The target is a beta/gamma crystallin from Rhodobacterales, possibly a single domain of that protein.

Target sequence: MKLNVKTLALVALATCAAVPASANTFLGARMAADTSDVDIISVPGPALVREVRFCVVNCAVHFGDVDVRFAIGTSQDLPVRRIVRPGNCTNWLDLRGPVRNIDEIRFRYQTIVNAGPQAIVTAHGR

Starting minibinder sequence: DQEEQNMRNIEAMVQYFMTGKVPPGYVAKDGSLAPAVPVYNADDDDSPDFARRLQRLARERARQ

The predicted pose of the binder on its target:
């Protein structure tokens, strides 16, 4: 008994697998209105990403920890713990596991006192 | 187009934070604004450039 043709067909399937493209997306933004607070960026649509990044506009923000909540009900604490100057961003921060569907980002922060417009925090995923 | 989507997001942020109006295609919740459906761009998008352009546009719109 020969099994020739069935064995050859299995090799072809590996070439058809679609790999999710790594892609940059804007997740959301909010004002960081207080000198010290915990604020939330809600992510309403499915946001399938492996990494997140935060950018700052108007005035500097000293991030504490950032809590990223996933649609499956789990979360991950990111110890950002650095000052980000306006016009700049954090490095890309790895999320645990494969691609994650983000539901919410909660960030603890302090702003540097300023006389101008309030800080805006933008969140990005890839 | 990456450039086009970035400008749409930037203009939406400026509109929401300066006027309180929520543009079509965006959702405001708990003081944040986000796209209702995420749009993915190629990896060569530079988030620092997004932040600098947002800052520049916000300054321009604050002038009368």
């Amino acid at each position: 008994m020969k099994l020739n043709v069935k064995t050859l067909a299995l090799v072809a399937l590996a070439t058809c697998a679609a790999v999710p493209a790594s892609a940059n997306t804007f997740l959301g933004a909010r004002m960081a209105a207080d000198t010290s607070d915990v604020d939330i960026i809600s992510v309403p649509g499915p946001a399938l990403v492996r990494e997140v990044r935060f950018c700052v506009v108007n005035c500097a923000v000293h991030f504490g920890d950032v809590d990223v909540r996933f649609a499956i009900g789990t979360s991950q604490d990111l110890p950002v713990r650095r000052i980000v100057r306006p016009g700049n961003c954090t490095n890309w921060l790895d999320l645990r596991g494969p691609v994650r569907n983000i539901d919410e980002i909660r960030f603890r922060y302090q702003t540097i006192v300023n006389a101008g417009p309030q800080a805006i925090v933008t969140a990005h995923g890839r | 187009d990456q450039e086009e989507q970035n400008m749409r997001n930037i203009e939406a942020m400026v509109q929401y934070f300066m006027t309180g109006k929520v543009p079509p295609g965006y959702v405001a919740k708990d003081g944040s604004l986000a796209p209702a459906v995420p749009v993915y761009n190629a990896d060569d998008d530079d988030s620092p450039d997004f932040a600098r352009r947002l800052q520049r546009l916000a300054r321009e719109r604050a002038r009368q």

All structures and effects on binding described here are computed predictions, and none has been measured.

## Step 1: K29V, F50A and A51R

In the starting binder, strand residue K29 rests against target S42. In the second helix, F50 lies against target F26, T122 and H124, and A51 against target G87. With K29V, F50A and A51R, predicted affinity falls far behind that of the start, which remains the parent sequence. The variant has no reliable bound position. Losing the aromatic ring or crowding the site of A51 could explain this, but the changes cannot be separated.

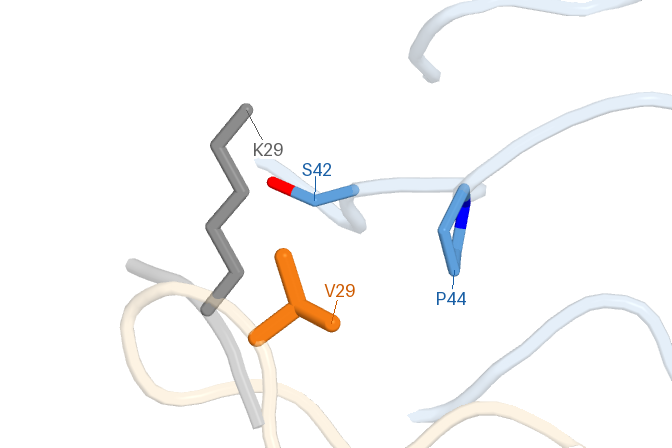
K29V beside target S42 and P44, with the old side chain in gray, the new one in orange and target residues in blue. The close-ups each come from a single predicted structure, whose polar contacts are dashed; the discussion ignores those that don't recur across predictions.

## Step 2: A42K, S47P and A58I

Binder S47, early in the second helix, touches target R53 and H124, while loop residue A42 and helix residue A58 have no stable partners. The short version for A42K, S47P and A58I is likely better binding, and all three enter the parent sequence. P47 keeps the serine's contacts and adds target W92, K42 reaches target P20, and I58 grazes target V57, N58 and I120. Proline may steady the start of the helix while offering a nonpolar ring to the tryptophan, although the gain belongs to the changes as a group.

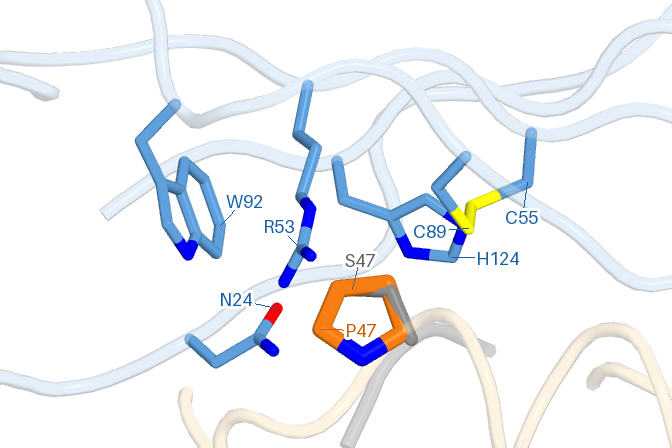
S47P among target N24, R53, C55, C89, W92 and H124.

## Step 3: E11Q, K42A and I58V

E11Q alters a first-helix residue with no lasting target contact, while K42A and I58V shorten the side chains that reach target P20 and brush target V57, N58 and I120, respectively. Predicted binding trails that of the parent sequence, which is retained. Q11 stays clear of the target, A42 only skims target A23, V58 only skims target N58, and binder Y40 loses target A23. The shorter side chains may give up useful contact at the edges of the interface.

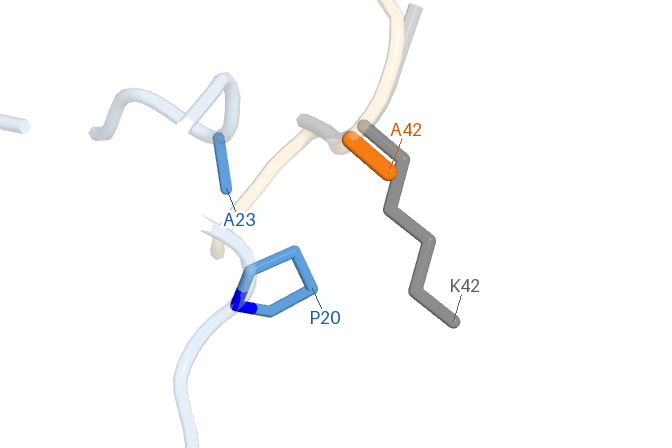
K42A near target P20 and A23.

## Step 4: N41A

Binder loop residue N41 forms a backbone-to-backbone hydrogen bond with target N24. Carrying N41A, the binder is expected to bind like the parent sequence, and the change is not kept. Alanine makes the same bond, which suggests that the side chain contributes little here.

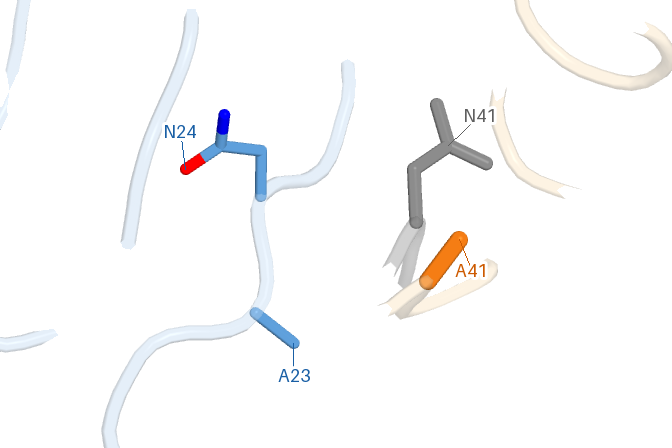
N41A next to target A23 and N24.

## Step 5: M13I

In the binder's first helix, M13 lies against target F26, A29 and T122. The computed affinity of the M13I variant comes out ahead, making it the new parent sequence. I13 retains target F26 and A29 and exchanges T122 for I120, while binder Y40 loses target A23. A compact, branched side chain probably fits this hydrophobic patch better than flexible methionine does.

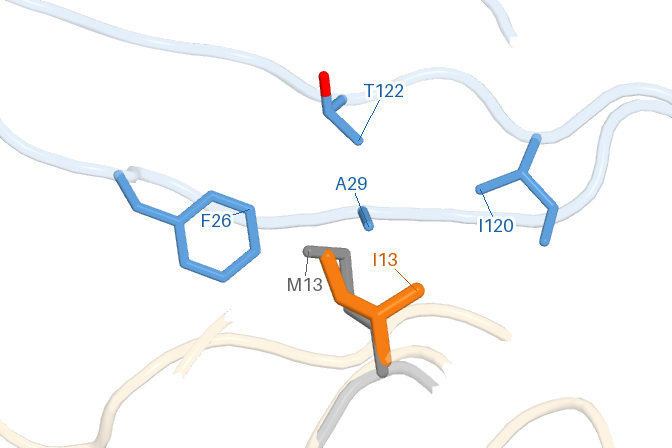
M13I with target F26, A29, I120 and T122.

## Step 6: K29Q, K42E and Q55H

Binder K29 touches target S42, and K42 now only brushes target S22 and A23. Q55, in the second helix, rests on target V57 and hydrogen-bonds to target N58, including its backbone. For K29Q, K42E and Q55H, the prediction is weaker binding, so the parent sequence stands. Q29 keeps target S42 and E42 meets target P20, while H55 holds target V57 without the hydrogen bonds. Their loss is a plausible cause, though the removal of the lysines' positive charge may also matter.

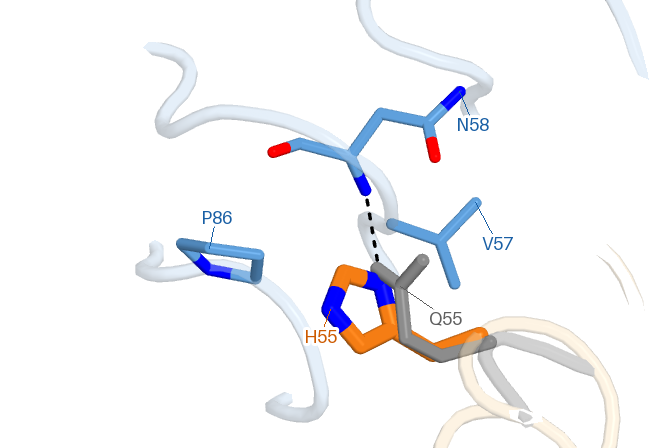
Q55H beside target V57, N58 and P86.

## Step 7: F17L

F17, in the binder's first helix, spans target A29, R30, M31 and I120. Modelled binding by the F17L variant resembles that of the parent sequence, which keeps F17. Leucine reaches only target M31 and I120, and binder A51 loses a contact with target C55. A smaller hydrophobic group apparently suffices.

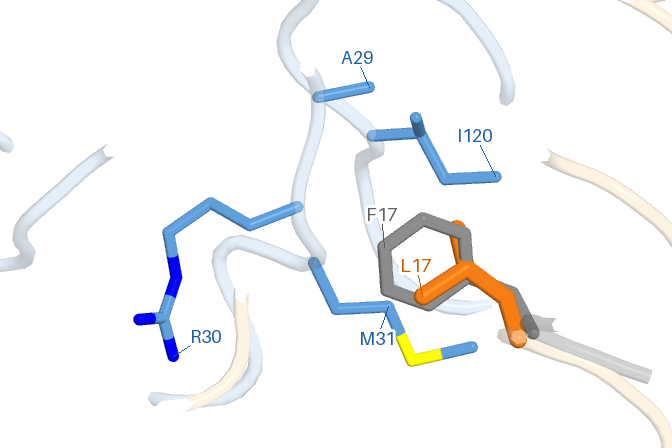
F17L with target A29, R30, M31 and I120.

## Step 8: N41A, D45V and A51N

Binder N41 bonds to the backbone of target N24, loop residue D45 currently has no stable partner, and A51 sits against target C55 and G87. Carrying N41A, D45V and A51N, the binder is predicted to bind far worse than the parent sequence, and the changes are dropped. N51 turns up against target R30 and M31, hydrogen-bonding to the latter's backbone, which implies a shifted binding mode. Neither A41 nor V45 holds the target, and binder P38 and F50 lose target T25 and T122, respectively. Since N41A alone is neutral, suspicion falls on the others, particularly the larger, polar residue at position 51.

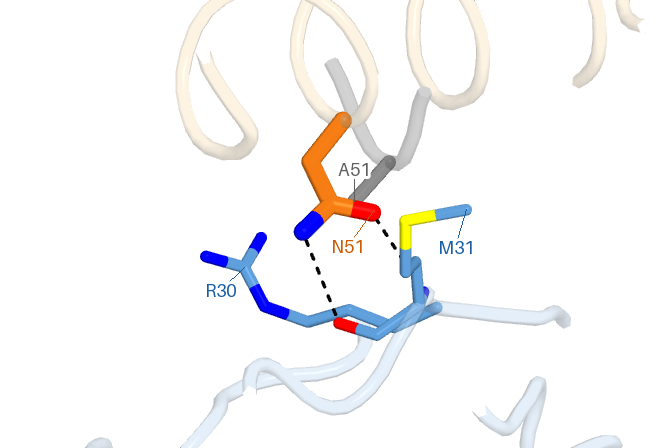
A51N near target R30 and M31, with the old binder overlaid on the new pose.

## Step 9: V39L, K42R and P48L

In the binder's loop, the backbone of V39 hydrogen-bonds to target T25 and K42 skims target S22 and A23, while helix residue P48 contacts target R53 and C89. With V39L, K42R and P48L, predicted affinity comes out even, leaving the parent sequence unchanged. L39 preserves the backbone bond, R42 grazes target A23, and L48 keeps target C89 while trading R53 for N88. Leucine seems able to supply a comparable nonpolar contact.

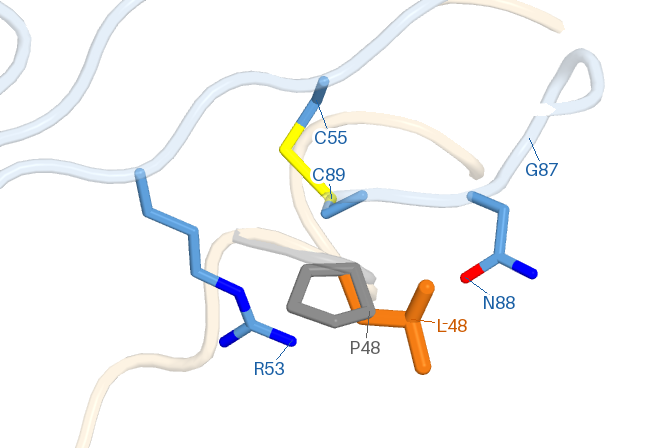
P48L among target R53, C55, G87, N88 and C89.

## Step 10: P35Y, P38A and K42E

Binder P35, in the second strand, lies on target F26. In the following loop, P38 nestles against target T25, G45, P46 and A47, and K42 brushes target S22 and A23. In short, P35Y, P38A and K42E likely mean much worse binding, and none is adopted. The complex can no longer be modelled with confidence. The prolines may shape this stretch to follow the target, and they are the likelier cause because the variant in step 6 still docks with E42.

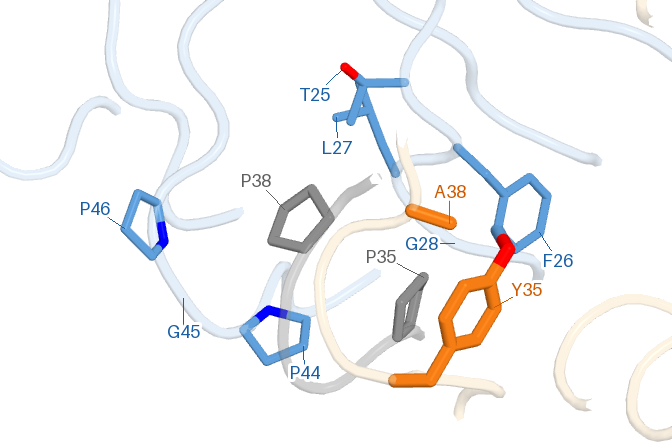
P35Y and P38A with target T25, F26, L27, G28, P44, G45 and P46.

## Step 11: P48I

P48I replaces the binder proline that meets target R53 and C89. Predicted binding trails far behind that of the parent sequence, so P48 stays. No dependable bound arrangement emerges. Since leucine is tolerated here in step 9, albeit alongside other changes, proline itself does not appear essential. Isoleucine branches next to the backbone and may fit poorly in this early turn of the helix.

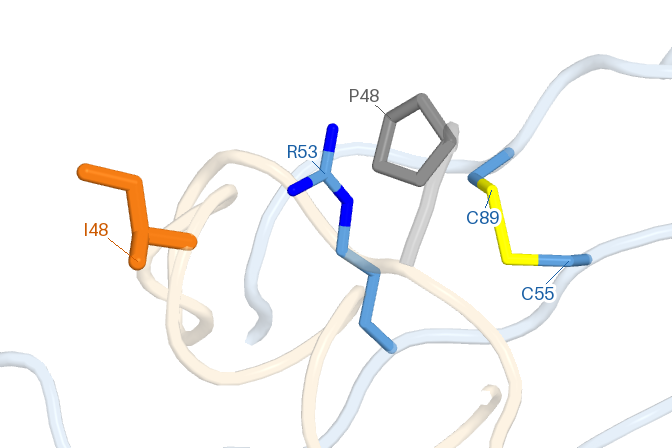
P48I near target R53, C55 and C89, with the variant overlaid on the earlier design's pose.

## Step 12: N9W, G31Y and S32M

Binder N9, in the first helix, touches target F26, and loop residue G31 skims target A29, R30 and M31. Strand residue S32 contacts target I41 and hydrogen-bonds to the backbone of target S42. Carrying N9W, G31Y and S32M, the binder is expected to bind like the parent sequence, which is retained. W9 covers target T25 and F26, Y31 rests on target M31 and bonds to it backbone to backbone, and M32 meets target R30, I41 and S42 without the serine's hydrogen bond. Elsewhere, binder Y26, Y40 and A51 gain contacts while K29 and P38 lose some, so gains and losses may cancel.

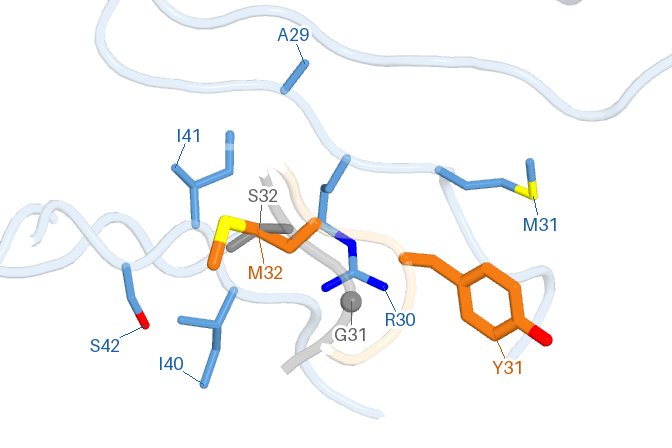
S32M and G31Y with target A29, R30, M31, I40, I41 and S42.

## Step 13: D43E

Binder loop residue D43 lightly touches target S22 and N24. The predicted affinity of the D43E variant is level with that of the parent sequence, and the change is set aside. Glutamate brushes the same residues and target A23. The charge is conserved and the contact remains marginal, which probably explains the indifference.

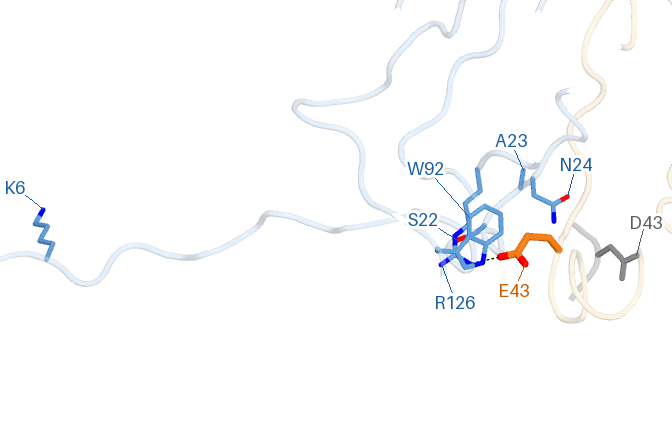
D43E with target K6, S22, A23, N24, W92 and R126.

## Step 14: D46A, A51L and L54S

Binder loop residue D46 grazes target N24 and R53. In the second helix, A51 meets target C55 and G87, and L54 rests on target V57. The forecast for D46A, A51L and L54S is much weaker binding, and the parent sequence stands. A46 skims only target R53, L51 adds target N88, and S54 scarcely reaches target V57. Binder Y40 regains target A23, but P47 loses target W92 and P48 loses target R53 and C89. The bulkier residue at position 51 may lever the helix away just as serine weakens its hydrophobic hold.

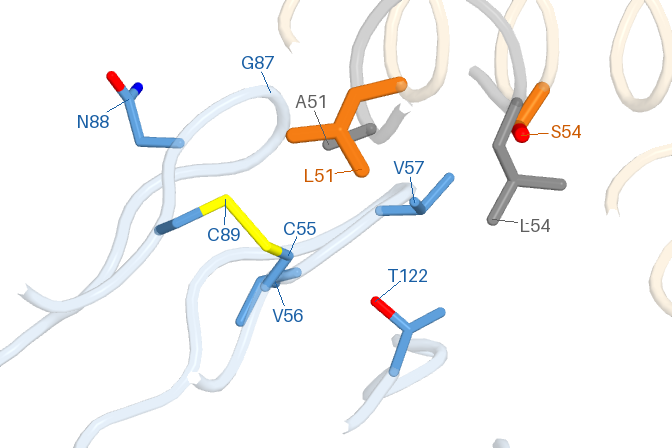
A51L and L54S with target C55, V56, V57, G87, N88, C89 and T122.

## Step 15: I13V

Binder I13 occupies the patch formed by target F26, A29 and I120. Computed binding by the I13V variant resembles that of the parent sequence, which keeps isoleucine. Valine holds target F26 and A29 but falls short of I120. Binder P38 loses target T25, and binder D30 gains a hydrogen bond to target S42 while approaching the like-charged target E104. A compact, branched shape may therefore matter more than reaching I120.

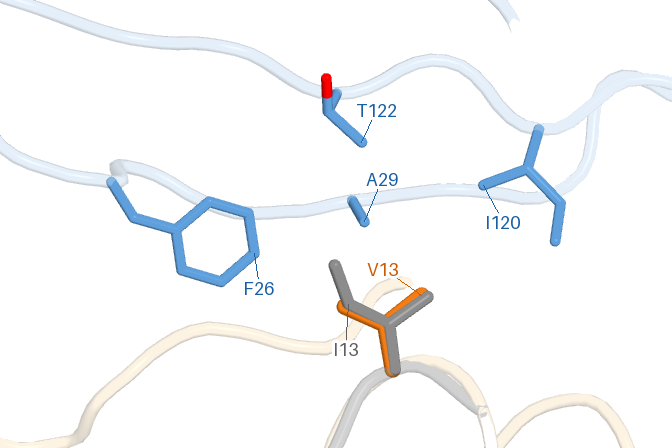
I13V with target F26, A29, I120 and T122.

## Step 16: I13Y, K42E and F50Y

Binder I13 and F50 share target F26, with I13 also on target A29 and I120 and F50 on target T122 and H124. K42 skims target S22 and A23. Carrying I13Y, K42E and F50Y, the binder is predicted to bind far worse, and the parent sequence is kept. Y50 preserves the ring's contacts and E42 stays peripheral, but Y13 retains only target A29. Binder R52 gains target G87, while F17 loses target A29 and P38 loses target T25 and A47. Tyrosine may be too large for position 13, although its effect is not isolated.

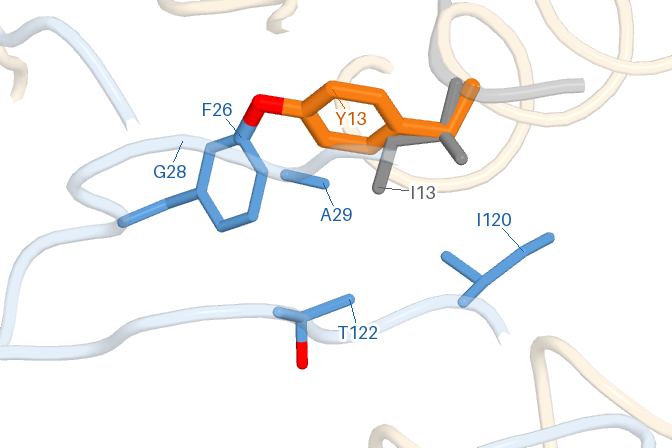
I13Y with target F26, G28, A29, I120 and T122.

## Step 17: P47N

Binder P47 sits against target R53, W92 and H124. Put briefly, P47N likely gives much worse binding and is not carried forward. The variant cannot be placed reliably on the target. Serine supports a bound structure in the starting design, so the loss of proline is probably only part of the explanation. Asparagine's larger polar group may be awkward in this site.

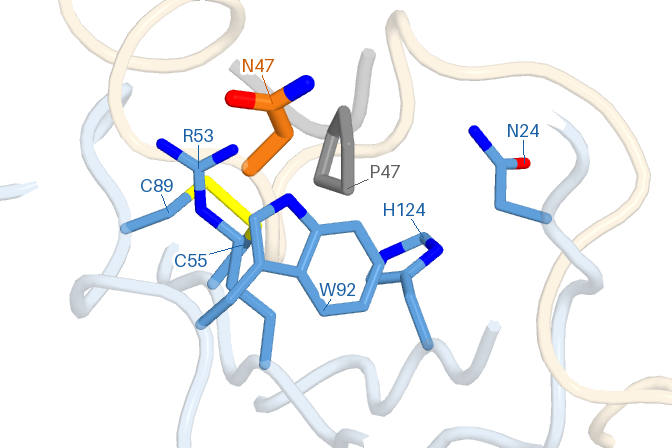
P47N near target N24, R53, C55, C89, W92 and H124, with the variant overlaid on the earlier design's pose.

## Step 18: I13F, A34V and Q55K

Binder I13 contacts target F26, A29 and I120, strand residue A34 touches target P44, and Q55 rests on target V57 while hydrogen-bonding to target N58. With I13F, A34V and Q55K, predicted binding falls far short of that of the parent sequence, which remains in place. F13 exchanges target F26 for R30, and binder F17 loses target A29, R30 and I120. V34 adds target L27 and G28, binder S32 gains target R30, and K55 keeps target V57 without the hydrogen bonds. As in step 16, a ring at position 13 seems to displace F17, though the other changes may contribute.

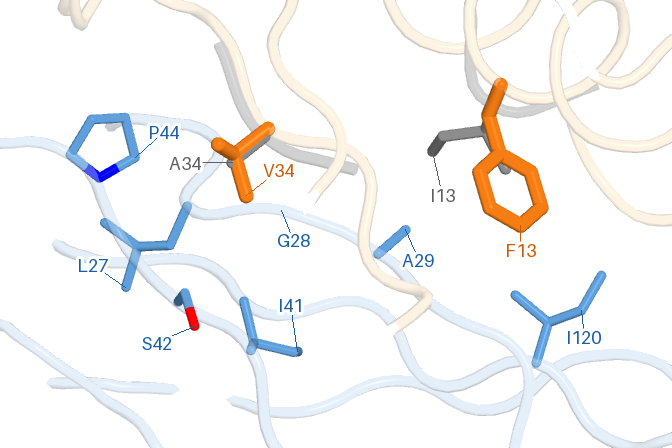
I13F and A34V with target L27, G28, A29, I41, S42, P44 and I120.

## Step 19: A36G

Binder loop residue A36 makes a backbone-to-backbone hydrogen bond with target G45. Carrying A36G, the binder is expected to bind far worse than the parent sequence, and alanine is retained. No trustworthy complex is obtained. Glycine could form the same bond, so the contacts do not explain the result, but its flexibility may loosen the stretch between binder P35 and P38.

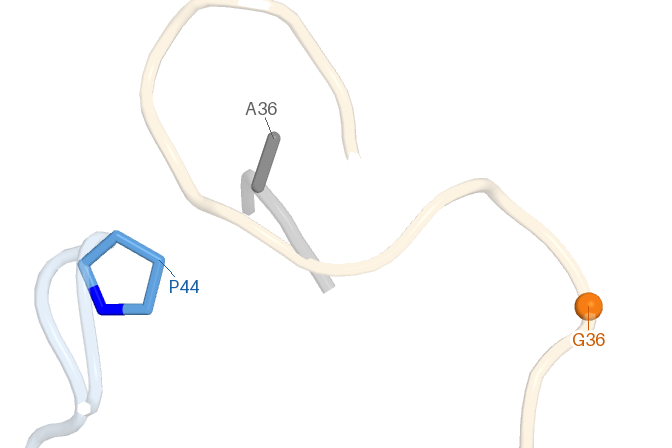
A36G near target P44, with the variant overlaid on the earlier design's pose.

## The final design and the target's preferences

The best design is the parent sequence established in step 5, carrying M13I, A42K, S47P and A58I. It is predicted to bind far better than the start, with a confidently modelled interface.

Final sequence: DQEEQNMRNIEAIVQYFMTGKVPPGYVAKDGSLAPAVPVYNKDDDDPPDFARRLQRLIRERARQ

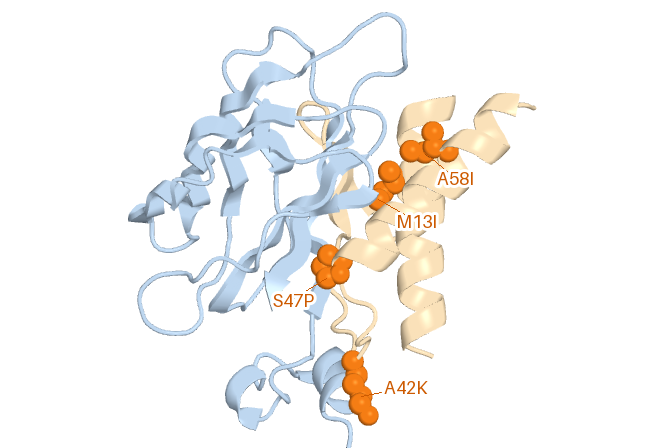
The whole final complex, with the target in pale blue, the binder in pale orange and the side chains that differ from the start as orange spheres.

The predictions favor hydrophobic coverage of the target surface around F26, A29, M31, I120 and T122. Binder position 13 does best with compact, branched isoleucine or valine, position 17 accepts phenylalanine or leucine, and F50 extends the coverage to target H124. The binder's central strand and loop follow the target through backbone hydrogen bonds at positions 30, 33, 36, 39 and 41. Side chains can vary at 39 and 41, whereas the predictions favor keeping A36 and, less certainly, P35 and P38.

Along the second helix, the favored residues are proline at 47 against target R53, W92 and H124, proline or leucine at 48 against target C89, and small alanine at 51 against target C55 and G87. Leucine at 54 covers target V57, and glutamine at 55 hydrogen-bonds to target N58. K42 and I58 may help at the edges.

The clearest changes to avoid are A36G, P47N and P48I, each predicted to be highly damaging on its own. Aromatic rings at binder position 13, larger residues at 51, glutamate at 42 and replacement of Q55 also accompany weaker predicted binding, though only in combination with other changes.